# Reading a Computed Antibody Interface, Mutation by Mutation

The most distinctive residue of this site is a lysine in an exposed loop, which the starting antibody gripped from both of its chains. The target is a cytoplasmic protein from Eubacteriales. Everything reported here about structure and binding was computed, not measured.

Target sequence: MKIKDLLPIGSIVRLQNGQKRLMITGVLQSKEDELDKQYDYLGILYPEGHIGGDFQYLFNHEDIDEIVFRGYEDQERQVFLNKLVGLYHQ

Starting antibody, heavy and light variable domains: VH: EVQLLESGGGLVQPGGSLRLSCAASGFIFDVLAMSWVRQAPGKGLEWVSTISYDGRNTYDAESVKGRFTISRDNSKNTLYLQMNSLRAEDTAVYYCAKGSDVPGARRLSATDEPWGQGTLVTVSS VL: QSALTQPRSVSGSPGQSVTISCTGTRSDFGDYASLSWYQQHPGKAPKVIIYDASHRLSGVPDRFSGSKSGNTASLTISGLQAEDEADYYCSAYGRGTSLFGGGTKVTVL

A model of the two together, with the target as the first chain:
């Protein structure tokens, strides 16, 4: 997965085999106890938002079945993606 | 505190009907799929049926399809199982359990995943 | 309905390690994203000890560990204690359905 192809935060997606939609709130995330495994996205339930620690979900781009809404993009976001490319050599 | 309390079990003759209930508290019920799982005496766990968080999608094991109907009332935080045309092989303890409508994802953390104590259904002449 | 395959029983002495395997088809594990392990003591309801293949639920002792490779998941109990004597079930959950293994009885000698 190239960093330039990450969905913006605020994107709303539905995963393969899932009925409940998620909103993407972070990218390139790892669990504290599995730092050697990185996920493309962190998401929370849509429309509820952040309703507790047990409702924060890690997934990859290939897990997405439907992009319901693509989040906001601007130059500031592009600057952030360029920083990620430098950090992750992608 | 998360709690699941099953009720409605009992002794019933083959061909009879029974309705199970599961009262849920201590968590946000209407964002989670819910399932029934049963365990026949001396046997392992067997999935029975699942209903999506909003009640719009249901999934049944082949052994119960057409005979059992899962439903939920999100205003009462209650899960139901209507069991019709009961057979001796349906004899089991029935548990309700939390599920997920995001099965492709990993959770960042989980603190408690309770099952209830179960309710016994005995189908016998 | 297909089931996940587990050994019927395993045993070990206190302080030893035991490993319980759970094998499914590629379809079972590819279609089921959530792999869990349950512990059930006699007369009690099952309880989750491992979720997402390898993560302990809060409060579960660190002698329990889970892993998954290909179509096989494993639960390892290191430093076996008498209280670990129970039935253990693996489960794969996805598309609103669950598959369970047949259960493994762990005996502490």
């Amino acid at each position: 997965m190239k960093i330039k192809d990450l969905l913006p935060i605020g994107s709303i997606v539905r995963l393969q085999n899932g009925q409940k939609r998620l909103m993407i709130t972070g990218v390139l995330q790892s669990k504290e106890d599995e730092l050697d495994k990185q996920y493309d996205y962190l998401g929370i339930l849509y429309p509820e938002g952040h309703i507790g620690g047990d409702f924060q979900y890690l997934f990859n781009h290939e897990d997405i079945d439907e992009i319901v809404f693509r989040g906001y993009e601007d130059q500031e976001r592009q600057v952030f993606l360029n920083k990620l490319v430098g950090l992750y050599h992608q | 505190e998360v709690q699941l309390l099953e009720s409605g079990g009992g002794l019933v003759q083959p061909g009879g009907s029974l309705r199970l209930s599961c009262a849920a508290s201590g968590f946000i019920f209407d964002v989670l799929a819910m399932s029934w799982v049963r365990q026949a005496p001396g046997k392992g766990l067997e999935w029975v049926s699942t209903i999506s968080y909003d009640g719009r999608n249901t999934y049944d094991a082949e052994s119960v399809k057409g005979r059992f109907t899962i439903s939920r009332d999100n205003s009462k935080n209650t899960l139901y199982l209507q069991m019709n045309s009961l057979r001796a092989e349906d004899t089991a303890v029935y548990y309700c359990a939390k599920g997920s409508d995001v099965p492709g994802a990993r959770r960042l953390s989980a603190t408690d995943e309770p099952w209830g104590q179960g309710t016994l259904v005995t189908v016998s002449s | 309905q297909s089931a996940l395959t587990q050994p019927r029983s395993v045993s070990g002495s206190p302080g030893q390690s035991v490993t319980i395997s759970c094998t499914g088809t590629r379809s079972d594990f590819g279609d089921y994203a959530s792999l869990s392990w349950y512990q059930q003591h006699p007369g009690k309801a099952p309880k989750v000890i491992i979720y997402d293949a390898s993560h302990r639920l809060s409060g579960v002792p660190d002698r329990f560990s889970g892993s998954k490779s290909g179509n096989t998941a494993s639960l390892t109990i290191s430093g076996l204690q008498a209280e670990d004597e129970a039935d253990y079930y693996c489960s794969a959950y996805g598309r609103g359905t669950s598959l369970f293994g047949g259960g493994t009885k762990v005996t502490v000698l």

Numbering runs sequentially along each chain as shown, not by an antibody convention.

The lysine is target K31. In the starting model, light D52 formed a salt bridge with it, light H55 hydrogen-bonded to it, and heavy L108 packed against it. Acidic target residues D33 and E34 lay close by. A second region, target Q19 and K20, met heavy CDR-H2 and the start of CDR-H3. Between them, target L22, Y57 and L58 offered a more hydrophobic surface to the middle of CDR-H3. Each variant below was compared with the parent sequence, meaning the best design so far.

## 1. Heavy N57L

Heavy N57, in CDR-H2, packed on target Q19. This mutation exchanged its polar amide for a greasy side chain of similar size. Predicted affinity was essentially unchanged, and the parent sequence stayed in place. L57 still packed on Q19. The likely reason is that this contact relied on simple packing, which either side chain could supply.

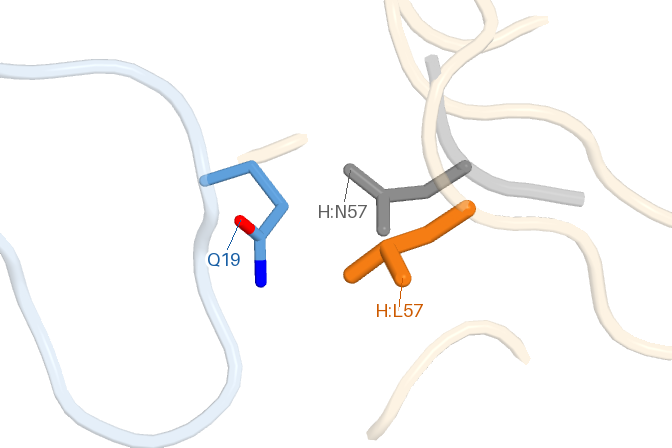
Heavy N57L beside target Q19; the old side chain is gray, the new one orange and the target's residues blue. Here and below, any dashes link polar atoms that lie close in one sampled model; the description keeps to bonds found in a majority of the models.

## 2. Heavy N57S

The same position was next given a small hydroxyl side chain, again in place of an asparagine that packed on target Q19. The variant ranked level with the parent sequence, which was kept. S57 made only marginal contact with Q19. Taken with N57L, this suggests that side-chain contact at this position contributed little to the prediction.

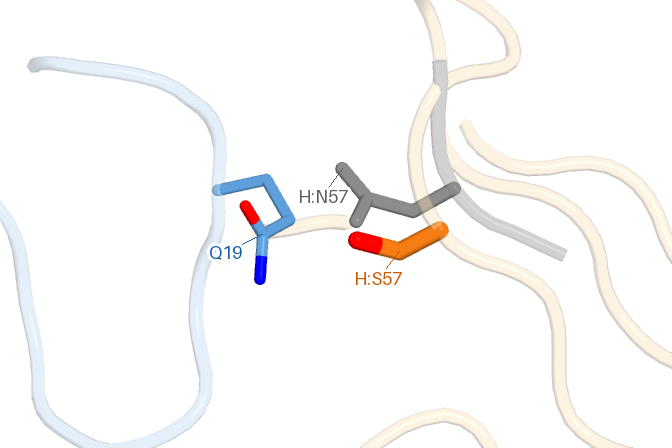
Heavy N57S with target Q19.

## 3. Heavy P103D

Heavy P103 sat in CDR-H3 and packed on target N17 and G18. Aspartate replaced its nonpolar ring with a negative charge. No meaningful change in affinity was predicted, so the parent sequence was retained. D103 kept the packing on N17 but lost that on G18. A polar neighbor such as N17 can plausibly accept either side chain.

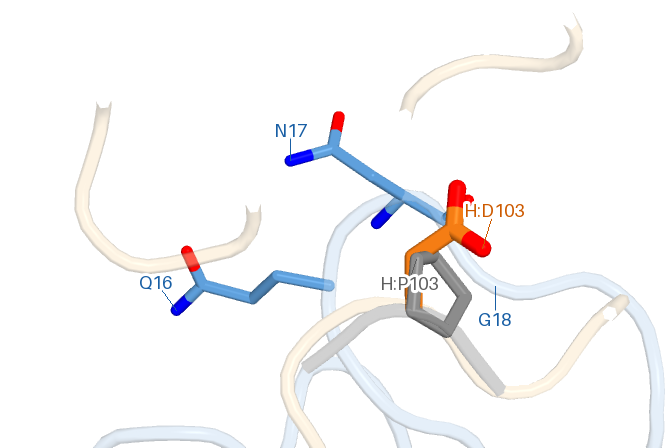
Heavy P103D with target Q16, N17 and G18.

## 4. Heavy D112S

Heavy D112, near the end of CDR-H3, only grazed target D54. Two acidic side chains near each other might be expected to repel, and serine removed the binder's charge. The predicted effect was nonetheless neutral, and the parent sequence remained. S112 also stayed at the margin of D54, so the position was probably too peripheral to matter much.

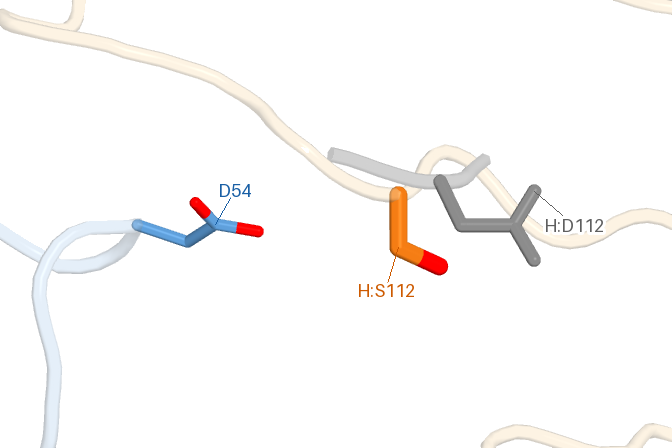
Heavy D112S near target D54.

## 5. Heavy D101L

Heavy D101, early in CDR-H3, packed on target Q19 and K20 and paired with both through backbone-to-backbone hydrogen bonds. Leucine took away its negative charge. This variant ranked worse than the parent sequence and was not carried forward. L101 lost all those contacts and came only marginally near target Y57. Heavy P103 also lost its packing on N17, while heavy N57 gained a hydrogen bond to Q19 and heavy L108 packed on L42. Those gains evidently did not compensate; an uncharged side chain is a poorer partner for the positively charged K20.

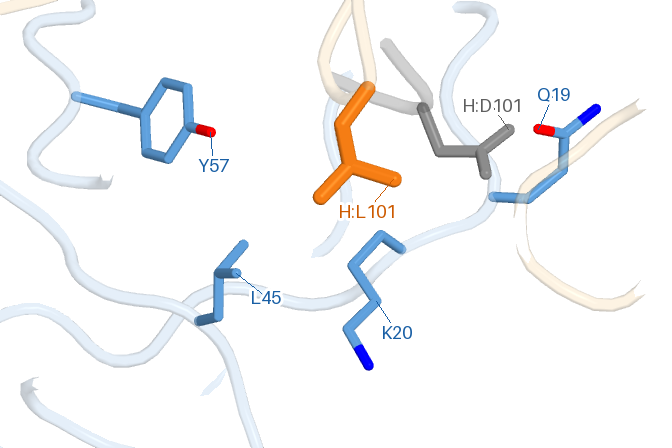
Heavy D101L with target Q19, K20, L45 and Y57.

## 6. Heavy T111S

Heavy T111, in CDR-H3, packed on target D54 and hydrogen-bonded to it through both side chain and backbone. Serine kept the hydroxyl and dropped a methyl group. Predicted affinity held steady, leaving the parent sequence unchanged. Both hydrogen bonds survived and only the packing disappeared, which suggests that the hydroxyl was enough here.

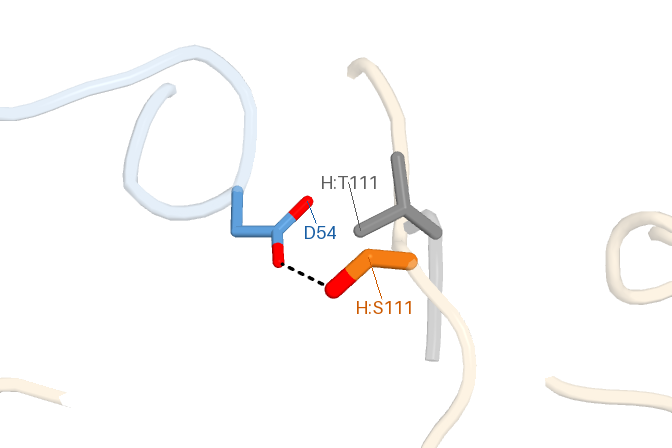
Heavy T111S with target D54.

## 7. Heavy I28R + V102D + S109G

Three heavy-chain mutations came together. I28, in CDR-H1, packed on target I51; V102, in CDR-H3, packed on L22 and Y57; and S109, also in CDR-H3, hydrogen-bonded to the backbone of G53. The combination ranked about the same as the parent sequence, which was retained.

R28 and G109 kept only marginal contacts. D102 formed backbone-to-backbone hydrogen bonds with Q19 and K20, while neighboring D101 lost its own. P103 newly packed on K20 and L22. Gains and losses may have balanced, but the variant cannot show what each mutation did alone.

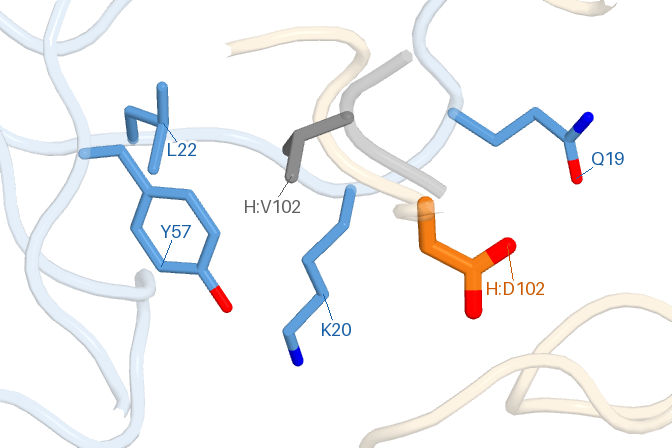
Heavy V102D, from the triple variant, with target Q19, K20, L22 and Y57.

## 8. Heavy S109Y

Here heavy S109 was changed alone. Its side chain had hydrogen-bonded to the backbone of target G53, and tyrosine put a large aromatic ring in its place. The predicted effect was negligible, and the parent sequence stood. Y109 lost the hydrogen bond and lay loosely near E32, G53, D54 and Q56. Many slight contacts may have made up for one specific bond.

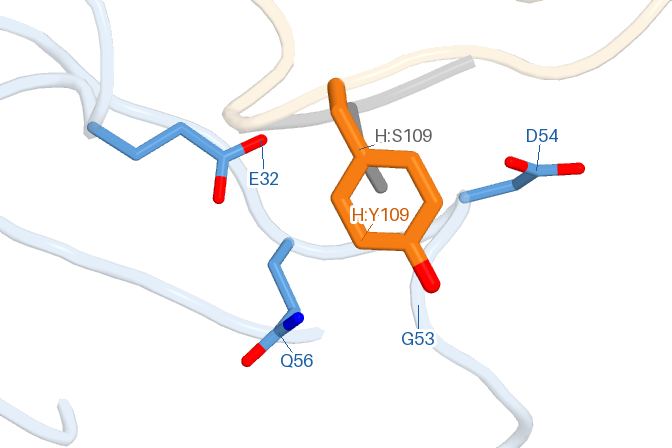
Heavy S109Y with target E32, G53, D54 and Q56.

## 9. Heavy G104Y

Heavy G104, in the middle of CDR-H3, has no side chain and only skimmed target D63. Tyrosine introduced a bulky ring with a hydroxyl. The variant was predicted to bind about as well as the parent sequence, which therefore stayed. Y104 packed on Q16 and N17 and hydrogen-bonded to N17. The contacts alone do not explain why these additions brought no predicted benefit.

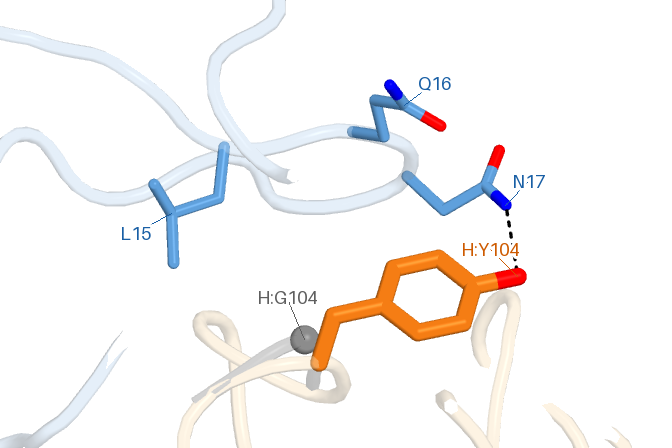
Heavy G104Y with target L15, Q16 and N17.

## 10. Heavy D101E + R107K + L108G

This variant changed three CDR-H3 residues. D101 paired with target Q19 and K20; R107 packed on Y57 and made a backbone hydrogen bond to K31; L108 packed on K31, Q56 and L58 and paired with Q56 through the backbone. Together the mutations were expected to reduce affinity, and the parent sequence was kept.

E101 retained its pairing with Q19 and packing on K20, but not the pairing with K20. K107 still packed on Y57 without the bond to K31. G108 kept only its backbone pairing with Q56. Light Y32 gained a hydrogen bond to the backbone of E62. Loss of leucine's hydrophobic side chain is one plausible cause, though the three effects cannot be separated.

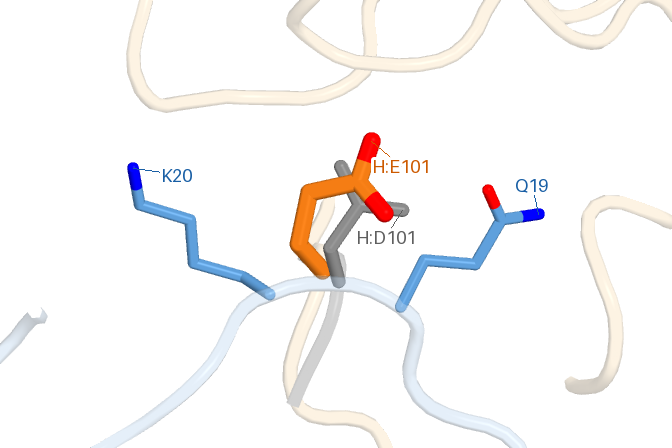
Heavy D101E, from the triple variant, with target Q19 and K20.

## 11. Heavy Y53R + N57D + V102R

Y53 and N57, both in CDR-H2, packed on target Q19, with Y53 also covering K20. V102, in CDR-H3, packed on L22 and Y57. The mutations placed two arginines and an aspartate at these positions. Predicted affinity was far lower, and the parent sequence remained.

The model did not settle on a reliable placement for the altered antibody, so no new contacts can be read from it. Arginine near K20 would bring like charges together, and arginine suits hydrophobic L22 poorly. Either could have contributed, but neither was tested alone.

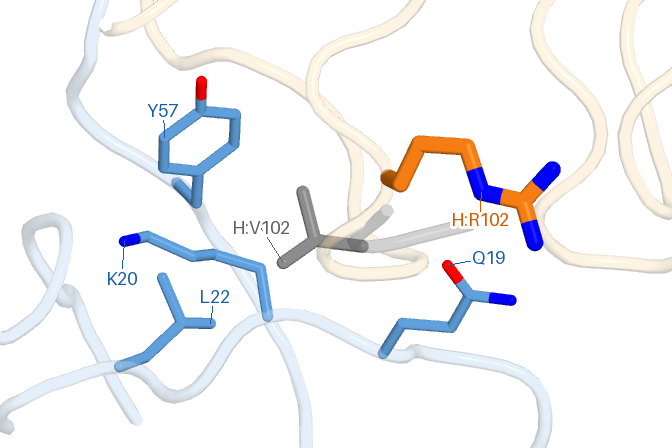
Heavy V102R, from the triple variant, with target Q19, K20, L22 and Y57.

## 12. Heavy G104A

Heavy G104 was revisited, this time gaining a single methyl group where glycine had only brushed target D63. The variant ranked better and became the new parent sequence. A104 packed on L15, a hydrophobic strand residue, while P103 lost its contact with G18. A small nonpolar group probably suits L15; the much larger Y104 had instead packed on polar Q16 and N17.

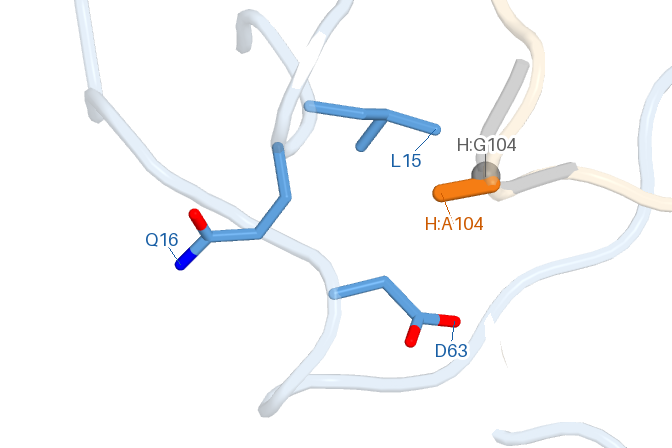
Heavy G104A with target L15, Q16 and D63.

## 13. Light Y32S

Light Y32, in CDR-L1, packed on target Q16 and on D63, a helix residue. Serine removed the aromatic ring. Predicted affinity barely moved, and the parent sequence with A104 was retained. S32 made no lasting contact with the target, so the tyrosine's packing seems to have added little to the prediction.

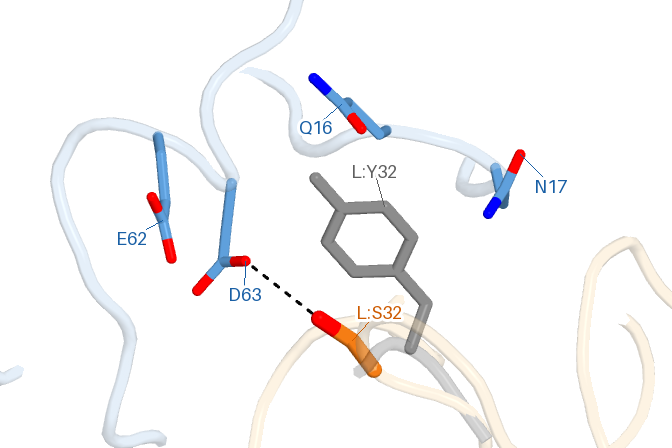
Light Y32S with target Q16, N17, E62 and D63.

## 14. Heavy P103D + heavy S109G + light S54N

Two heavy-chain mutations met one in light CDR-L2. P103 packed on target N17, S109 hydrogen-bonded to the backbone of G53, and light S54 lay at the edge of E34. The combination ranked worse, so the parent sequence did not change.

D103 still packed on N17, G109 had only slight contacts, and light N54 gained a hydrogen bond to E34. Light H55, however, lost its hydrogen bond to K31. That loss and the missing S109 bond may both have counted, but the variant does not assign the blame.

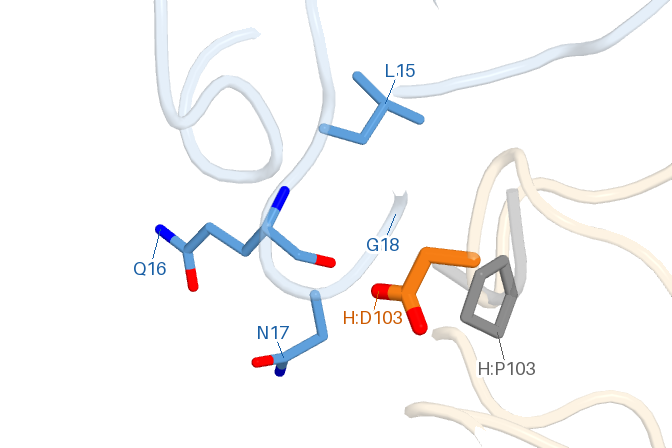
Heavy P103D, from the triple variant, with target L15, Q16, N17 and G18.

## 15. Heavy Y53W

Heavy Y53, in CDR-H2, packed on target Q19 and K20. Tryptophan exchanged one aromatic side chain for a larger one. The mutation was expected to enhance affinity and was carried forward into a new parent sequence. W53 packed on the same two residues, even as N57 lost its packing on Q19 and D101 its backbone pairing there. The larger aromatic surface is the likeliest reason for the predicted gain.

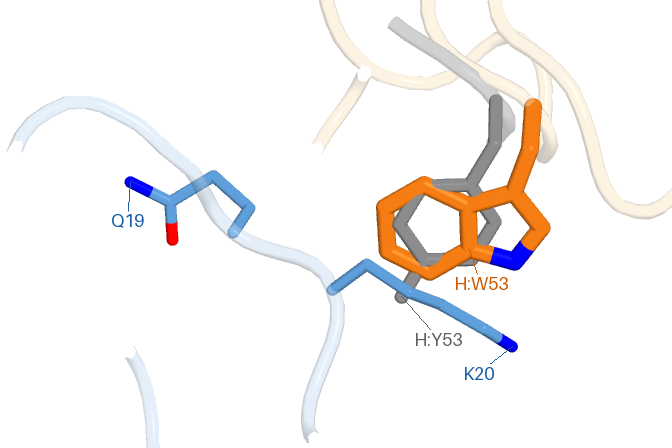
Heavy Y53W with target Q19 and K20.

## 16. Heavy A110N + light Y32V + light S54R

Heavy A110, in CDR-H3, was marginal to target D54. Light Y32 packed on Q16, N17 and D63, and light S54 touched only the fringe of E34. With all three mutations in place, the predicted effect was positive, and the variant became the parent sequence.

N110 hydrogen-bonded to K31 and D33, R54 packed on E34 and formed a salt bridge with it, and V32 kept only slight contact with N17. L108 gained packing on L42 and a backbone hydrogen bond to K31, though R106 lost its packing on Y39. Opposite charges at R54 and E34 offer a plausible reason, but credit cannot be divided among the mutations.

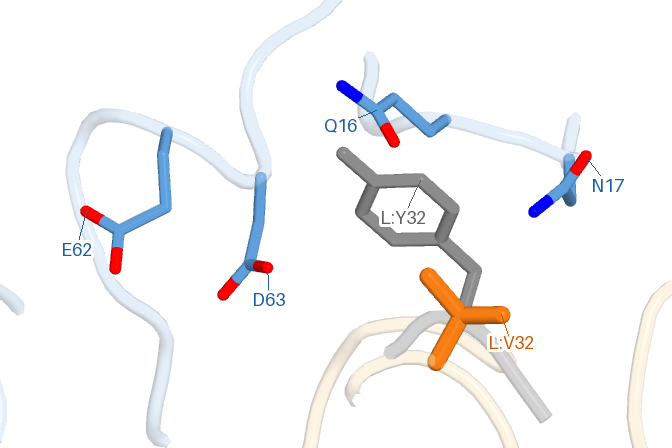
Light Y32V, from the triple variant, with target Q16, N17, E62 and D63.

## 17. Heavy R107N

Heavy R107, in CDR-H3, packed on target Y57 and made a backbone hydrogen bond to K31. Asparagine was shorter and uncharged. Predicted affinity was lower, and the parent sequence was kept. N107 preserved both direct contacts, but hydrogen bonds elsewhere vanished: S109 and T111 lost theirs to D54, and N110 lost its bond to K31. These indirect losses may explain the ranking, although why they followed is unclear.

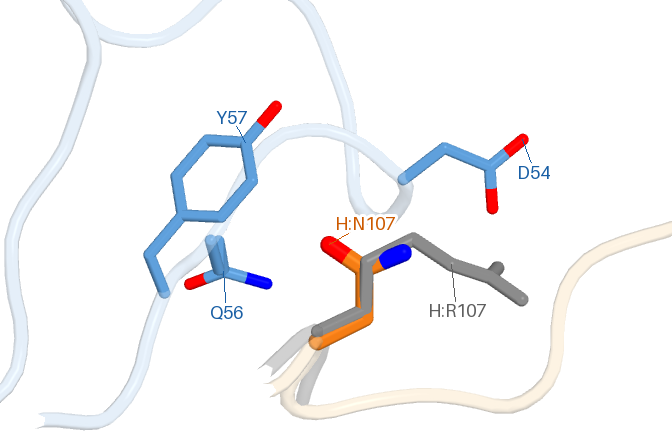
Heavy R107N with target D54, Q56 and Y57.

## The final design

The best design carried heavy Y53W, G104A and A110N with light Y32V and S54R. Its predicted affinity was far higher than that of the starting antibody, and its interface was modelled with confidence.

Final antibody: VH: EVQLLESGGGLVQPGGSLRLSCAASGFIFDVLAMSWVRQAPGKGLEWVSTISWDGRNTYDAESVKGRFTISRDNSKNTLYLQMNSLRAEDTAVYYCAKGSDVPAARRLSNTDEPWGQGTLVTVSS VL: QSALTQPRSVSGSPGQSVTISCTGTRSDFGDVASLSWYQQHPGKAPKVIIYDARHRLSGVPDRFSGSKSGNTASLTISGLQAEDEADYYCSAYGRGTSLFGGGTKVTVL

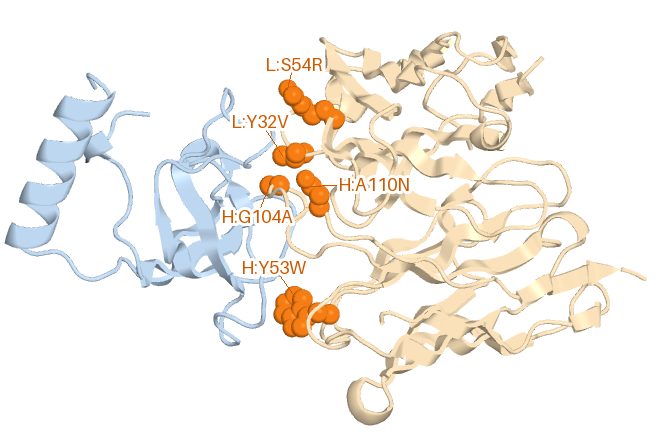
The whole final complex, with the target pale blue, the binder pale orange and the side chains that differ from the start shown as orange spheres.

## What this target wants from a binder

The predictions favor a broad aromatic side chain at heavy 53, lying over target Q19 and K20; tryptophan ranked above tyrosine. Nearby, heavy 101 is best left as aspartate, since leucine alone ranked worse. Glutamate appeared only in a losing combination, so its own effect is unknown. Heavy 104 favors a small nonpolar side chain against L15: alanine helped, while tyrosine made more contacts without a predicted gain.

Around K31, D33 and E34, the predictions favor polar and charged partners that match the target's mixed charges. Heavy N110 and light R54 fit that pattern, but they arrived together with light V32, so their separate worth remains open. Keeping heavy R107 is favored over asparagine, and keeping L108 is a sensible caution, because glycine there was tested only alongside other changes.

Some positions look forgiving. Heavy 57 accepted leucine or serine, heavy 111 and 112 accepted serine, and light 32 accepted serine, all with little predicted change. Heavy 103 accepted aspartate and heavy 109 accepted tyrosine when changed alone, yet a combination altering both positions ranked worse. What to avoid most is placing arginines at heavy 53 and 102 together with aspartate at heavy 57, the combination with the largest predicted loss. The broader lesson is to match the local chemistry, and not to assume that an added contact means stronger predicted binding.